Interviewer: The target is a thioredoxin domain-containing protein from Cytophagales, possibly just one domain of it.

Target sequence: MKKILFVLALLIGSFATQAQNFKTIKLADLEKIMEPKDDKIYVVNFWATWCRPCIKELPYFERLQKKYADKNVKVILLAVEDAEQKVKIFIKKKKIQSQVYLLTGAKVDKWVPKVDKDWDGAIPVTLFIDGKTKKREFHMGDLTEADLNKKVESIVKQTK

Starting binder: FREYRERLREQEERYGPLFREFIEKRVKNLSEEDKEELYLLMLDVAIYLEEFTDEELEELARSKFKDYMTEEQIEEFLEFIKEQ

In silico complex, binder last:
């Protein structure tokens, strides 16, 4: 048996069966995302399907993920609504490729302050986490595509 | 989540009386509490009228209305709101 070829075949088979970029998460999982153990740069966008300015900026994040796919940058689209079905429909409709999480089972007064003490829960917001330096930056409100790209480019240059 | 309430209010201004009439005339044997709950679900679904295809709206409506309406009544409702 060719041990190296056998391992590669199994990994290829696993990738072929992945169909969904959606996962339901709990507060503990959000805390892990915010305190990464690796050196990746995380761009966490908090959104909902009913939020007009959130929807407007989603393509900016999709293009960002594609632009920085091999630059150790991870975009996470974190849905903050109680309707898993709406989020799943929206992912299919918009052909979202970035990782989507749905935060469930946590009350607003428990998780919102853990993201940022000054945040009142209004969306969109974007959390930038540099896994190497452990620095965080929290942006309230929508972003232009230019400002989003400028922020990430700055973090990527500093981390390298 | 103030913006979500504003989205519902927009739908209520457009569809509120029409949805209440639909429930009273087409959806029998609901308590007043269930009628009000169904009304709010109809407003929620209406948020997505311009965003979702007919198939996507049907999928959402079946999930939201299954405890209040038959599949035939759900189809009648979706045809009704499309004509508005």

Designer: Every structure and binding outcome here is predicted, not measured.

Interviewer: Which way does the binder mutation Glu51Gln move predicted binding?

Designer: Sharply downward. In the starting design, our reference, Glu51 forms a salt bridge with target Lys94, while packing against target Lys93 and making a backbone hydrogen bond to it. Glutamine keeps the size but drops the charge, and no reliable pose emerges, suggesting the charge matters.

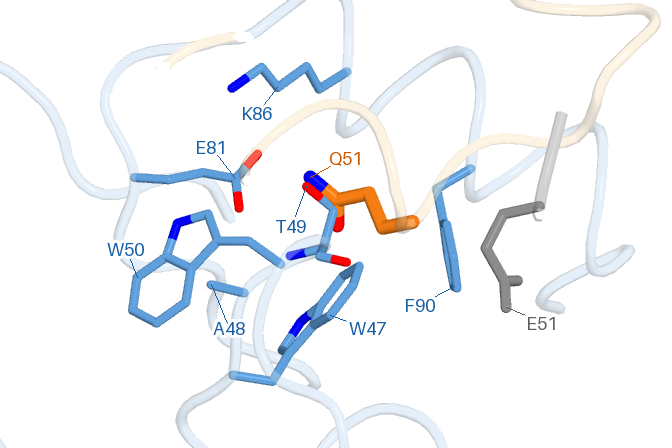
Glu51Gln overlaid on the earlier pose near target Thr49, Trp50 and Lys86, with the old side chain gray, the new orange and target residues blue. The close-ups each come from a single predicted structure, whose polar contacts are dashed; a bond that most other predictions lack is treated as absent in the text.

Interviewer: I'm curious whether Glu56Met is predicted to hold the target more firmly than the reference does.

Designer: No, less firmly. Glu56, in the binder's third helix, lies against target Ile89 and Lys93 and pairs with the lysine's charge. Methionine could supply packing but no salt bridge, and the placement becomes uncertain.

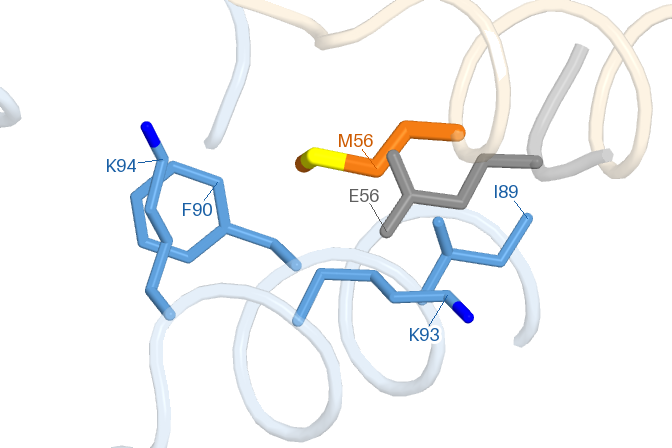
Glu56Met beside target Ile89, Phe90, Lys93 and Lys94.

Interviewer: Could Leu41Ala cost the binder some grip?

Designer: No, the predicted grip tightens, and this becomes the reference. Neither side chain at this second-helix position steadily touches the target. Elsewhere, binder Glu10 loses its salt bridge to target Arg52, and binder Asp44 nears the like-charged target Asp82. These contacts don't explain the gain.

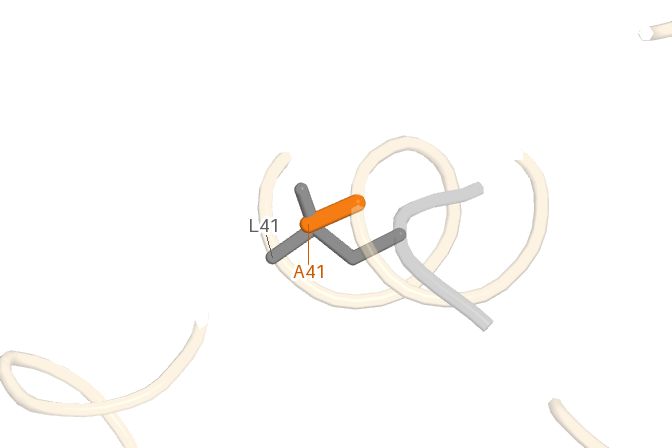
Leu41Ala, with no target residue close enough to draw.

Interviewer: What direction does binding take with Asp44Lys?

Designer: Predicted binding deteriorates badly, with no dependable pose. Asp44 sits near target Asp82 but forms a salt bridge with target Lys86. Reversing its charge probably turns that attraction into repulsion.

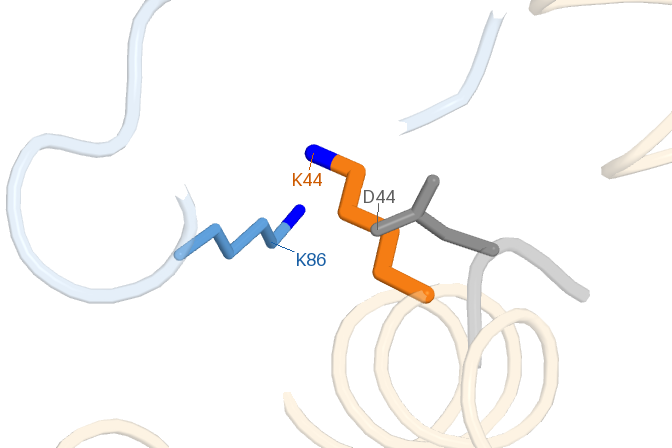
Asp44Lys beside target Lys86.

Interviewer: Does Phe1Trp/Glu51Gln/Leu60Phe bind more firmly?

Designer: No, far less firmly in the prediction, and without a settled pose. In the reference, Phe1 rests against target Trp50, Val80, Val108 and Gly121, and Leu60 grazes target Lys86 and Ile89. Glu51 now pairs with target Arg52. Glu51Gln was damaging alone, so the two larger side chains can't be judged.

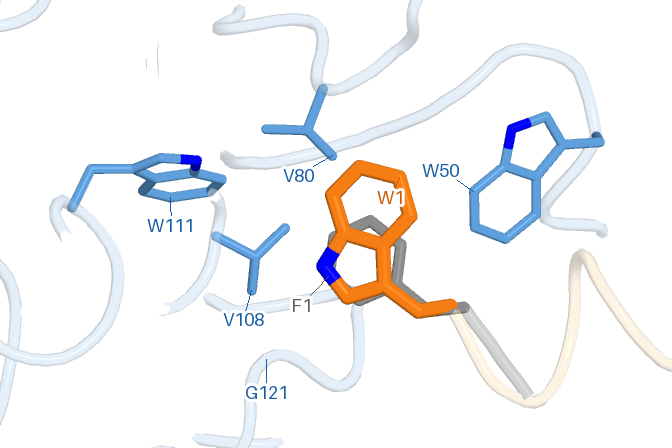
Phe1Trp among target Trp50, Val80, Val108, Trp111 and Gly121.

Interviewer: Might Tyr48Ile loosen the hold?

Designer: Yes, the modelled hold loosens greatly. From the second helix, Tyr48 hydrogen-bonds to target Thr49 and packs against it and Lys86. Isoleucine lacks both the hydroxyl and the ring's reach, which may be why no convincing pose remains.

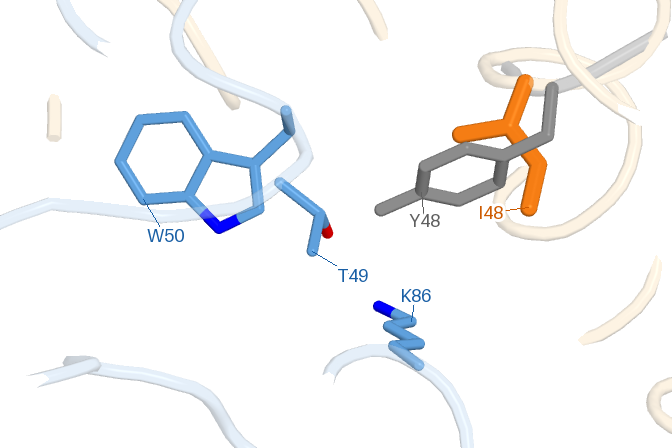
Tyr48Ile overlaid on the earlier pose near target Thr49, Trp50 and Lys86.

Interviewer: Which way does Glu3Lys/Glu51Lys/Glu56Leu take binding?

Designer: Steeply down, the prediction says, leaving the pose unresolved. Glu3 touches target Trp50 and Cys51 and hydrogen-bonds to Arg52's backbone, while Glu51 and Glu56 pair with target Arg52 and Lys93. Removing three acids and adding two lysines plausibly suits this positive surface poorly, though no single mutation can be blamed.

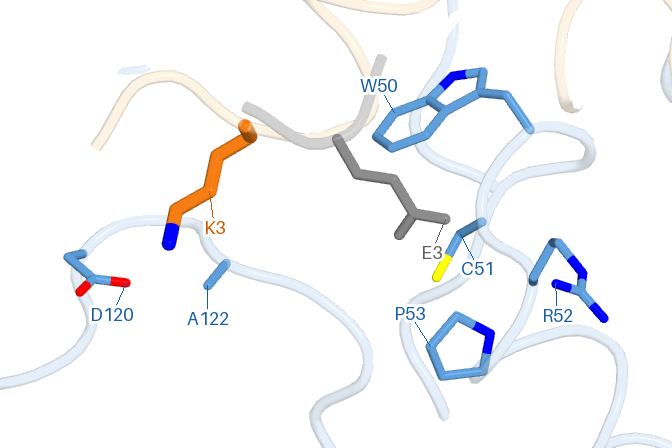
Glu3Lys near target Trp50, Cys51, Arg52 and Pro53.

Interviewer: Is the target held more firmly with Tyr4Asp?

Designer: No, predicted binding is much weaker, with no trustworthy placement. Tyr4, in the first helix, packs against target Trp50. A short, charged aspartate is probably a poor partner for that broad aromatic ring.

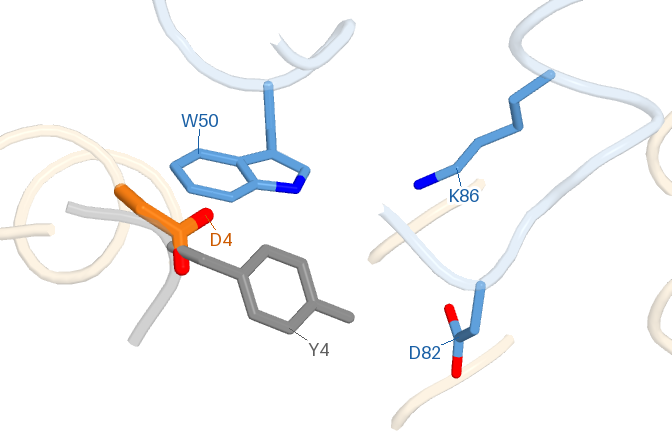
Tyr4Asp near target Trp50, Asp82 and Lys86.

Interviewer: Could Glu51Pro cost some grip?

Designer: Yes, a great deal by prediction, and the pose is uncertain. Proline cannot keep the salt bridge to target Arg52. It may also distort the second helix and disturb the backbone hydrogen bond to target Lys93.

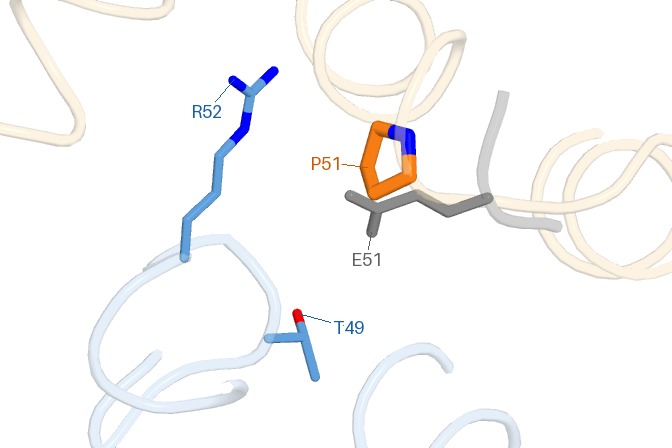
Glu51Pro near target Thr49 and Arg52.

Interviewer: How does binding shift with Phe1Met?

Designer: Predicted binding improves, making this the reference. At the binder's tip, methionine keeps phenylalanine's contacts with target Trp50 and Gly121, though not Val80 and Val108. Binder Glu10 also regains its bridge to target Arg52. A flexible hydrophobic chain may settle more easily here than a rigid ring.

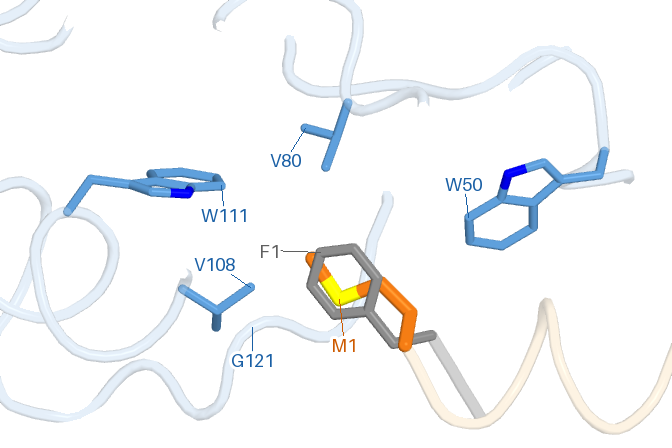
Phe1Met among target Trp50, Val80, Val108, Trp111 and Gly121.

Interviewer: I wonder whether Tyr4His/Phe52Leu/Lys64Leu gives a firmer hold.

Designer: Yes, it is predicted to, and all three carry forward. His4 keeps a ring against target Trp50. Leu52, in a loop, retains target Ile89 and Lys93 and adds Phe90. Leu64 only brushes target Ala83 and Lys86, giving up the lysine's salt bridge to Asp82 but also its repulsion with Lys86.

Binder Tyr48 gains target Trp50 and Phe90, and Met1 reaches target Trp111, although Glu10's bridge and Glu59's packing on target Gln85 go. Better hydrophobic packing may be responsible, but the credit can't be divided.

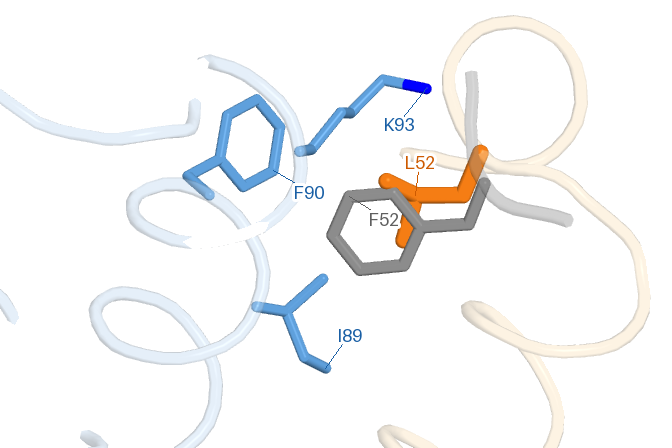
Phe52Leu against target Ile89, Phe90 and Lys93.

Interviewer: Could Arg7Asn/Glu51Gln/Ser63His weaken the grip?

Designer: Yes, severely in the model, which finds no clear pose. In the reference, Arg7 hydrogen-bonds to target Trp50's backbone, Ser63 touches target Gln85, and Glu51 pairs with target Arg52. Neutralizing Glu51 could be enough to explain this, so the other mutations' effects are unknown.

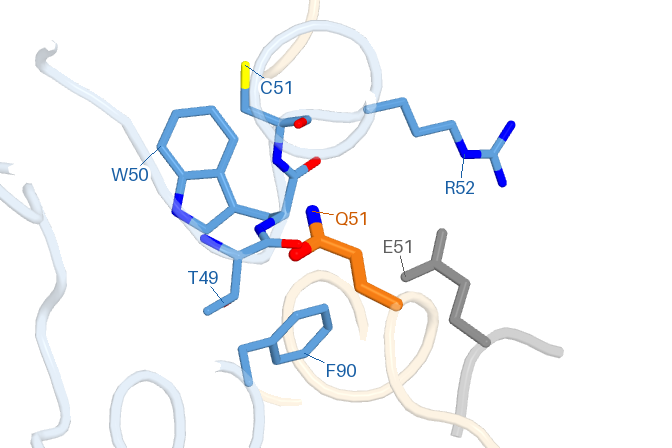
Glu51Gln overlaid on the earlier pose near target Thr49, Trp50, Arg52 and Phe90.

Interviewer: Which direction does Arg7Tyr on its own take binding?

Designer: Far downward, as predicted. Tyrosine removes a like-charge pairing with target Arg52, packs against Trp50 and Arg52, and hydrogen-bonds to Arg52's backbone. But the bond to Trp50's backbone goes, the pose shifts, and binder Met1 loses target Val80, Trp111 and Gly121. Arg7 apparently helps position this end of the binder.

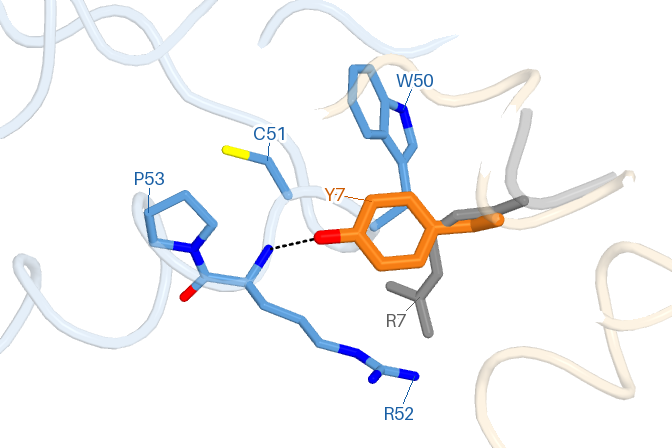
Arg7Tyr beside target Trp50, Cys51, Arg52 and Pro53.

Interviewer: Does Glu56Gln leave the target more firmly bound?

Designer: No, much less firmly by prediction, with no secure pose. Glutamine has the size to lie against target Ile89 and Lys93 but cannot form the salt bridge. Together with the methionine result, that points to a need for negative charge.

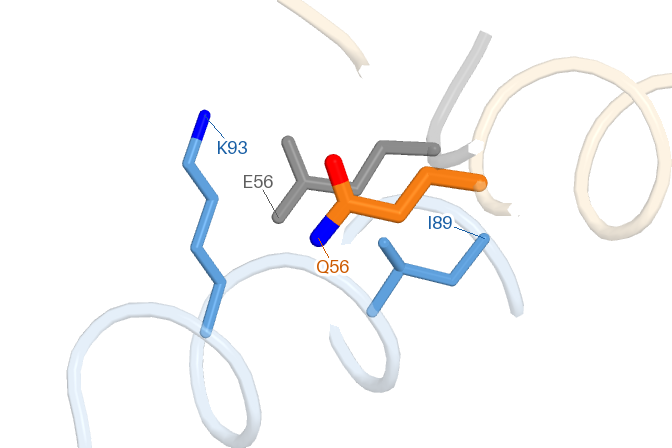
Glu56Gln beside target Ile89 and Lys93.

Interviewer: Could Met1Leu/Tyr48Phe/Glu51Asp cost any grip?

Designer: Yes, the computed grip loosens greatly. Leu1 touches target Val80 and Val108 but loses Trp111 and Gly121. Phe48 loses the hydrogen bond to target Thr49 and the packing on Lys86. Asp51 keeps the backbone bond to target Lys93 but seems too short to pair with Arg52. Each conservative swap gives something up, and their shares can't be separated.

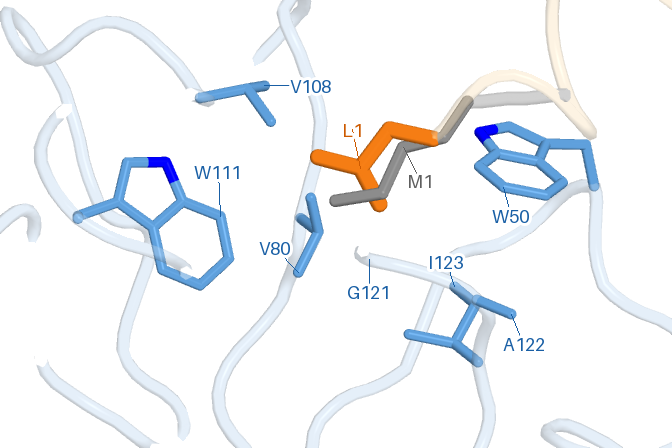
Met1Leu near target Val80, Val108, Trp111 and Gly121.

Interviewer: Which way does binding go with Ser63Ala?

Designer: Upward in the prediction, so it becomes the reference. Alanine touches target Gln85 as serine did, while binder Met1 loses target Trp111. The contacts don't explain the gain, though alanine's helix preference might steady the third helix.

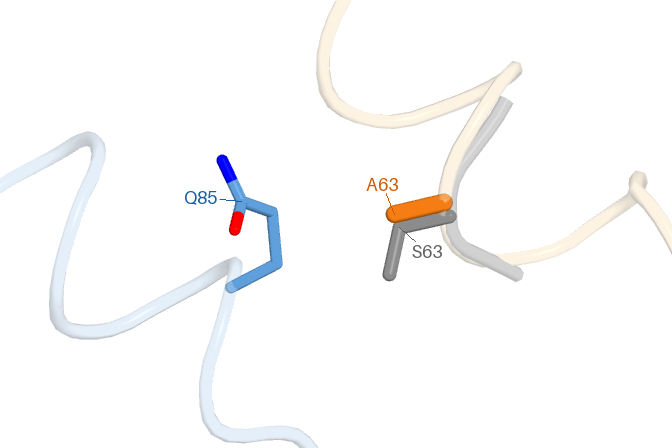
Ser63Ala beside target Gln85.

Interviewer: Is the hold firmer with Glu3Thr/Arg7Lys/Asp44Leu?

Designer: No, it is predicted to be far weaker, without a reliable pose. Glu3 and Arg7 hydrogen-bond to the target backbone at Arg52 and Trp50, which their replacements may not manage. Leucine also cannot keep Asp44's bridge to target Lys86. Any of these could contribute.

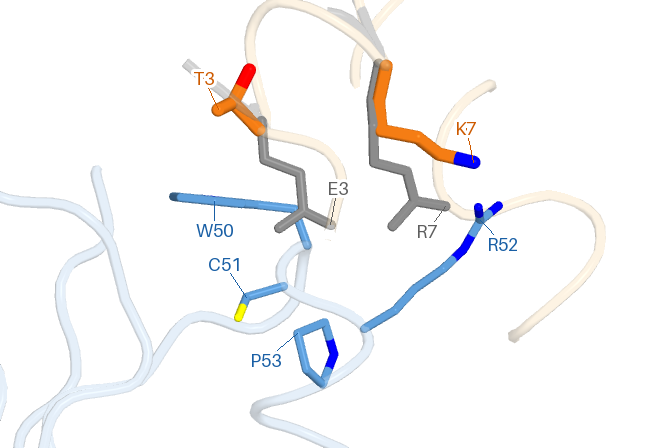
Glu3Thr and Arg7Lys overlaid on the earlier pose near target Trp50, Cys51, Arg52 and Pro53.

Interviewer: Which design comes out best overall?

Designer: The one carrying Phe1Met/Tyr4His/Leu41Ala/Phe52Leu/Ser63Ala/Lys64Leu. It is predicted to bind far better than the start, with a confidently modelled interface.

Its sequence: MREHRERLREQEERYGPLFREFIEKRVKNLSEEDKEELYLAMLDVAIYLEELTDEELEELARALFKDYMTEEQIEEFLEFIKEQ

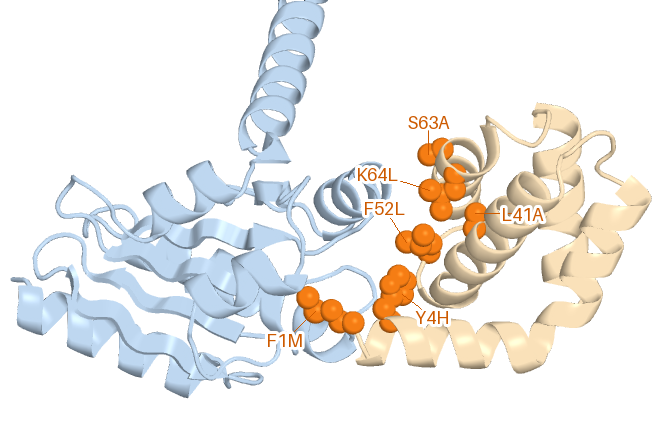
The final complex, with the target pale blue, the binder pale orange and side chains that differ from the start as orange spheres.

Interviewer: So what does this target want from a binder?

Designer: The predictions favor acids facing its positive residues: binder Asp44 at target Lys86, Glu51 at Arg52 and Glu56 at Lys93. Around the target's Trp50 loop, they favor a ring at binder position 4, Tyr48 bonding to Thr49, and Glu3 and Arg7 bonding to the backbone.

Methionine suits binder position 1, against target Val108 and Gly121. Leu52 fits the target's Ile89 and Phe90 patch, though it was only tried alongside His4 and Leu64. Alanine is favored at binder positions 41 and 63, for reasons that remain unclear.

The predictions argue against neutralizing or reversing those three acids, putting proline at 51, or removing the rings at 4 and 48. They also warn against replacing Arg7 with tyrosine, even though the arginine sits near a like charge.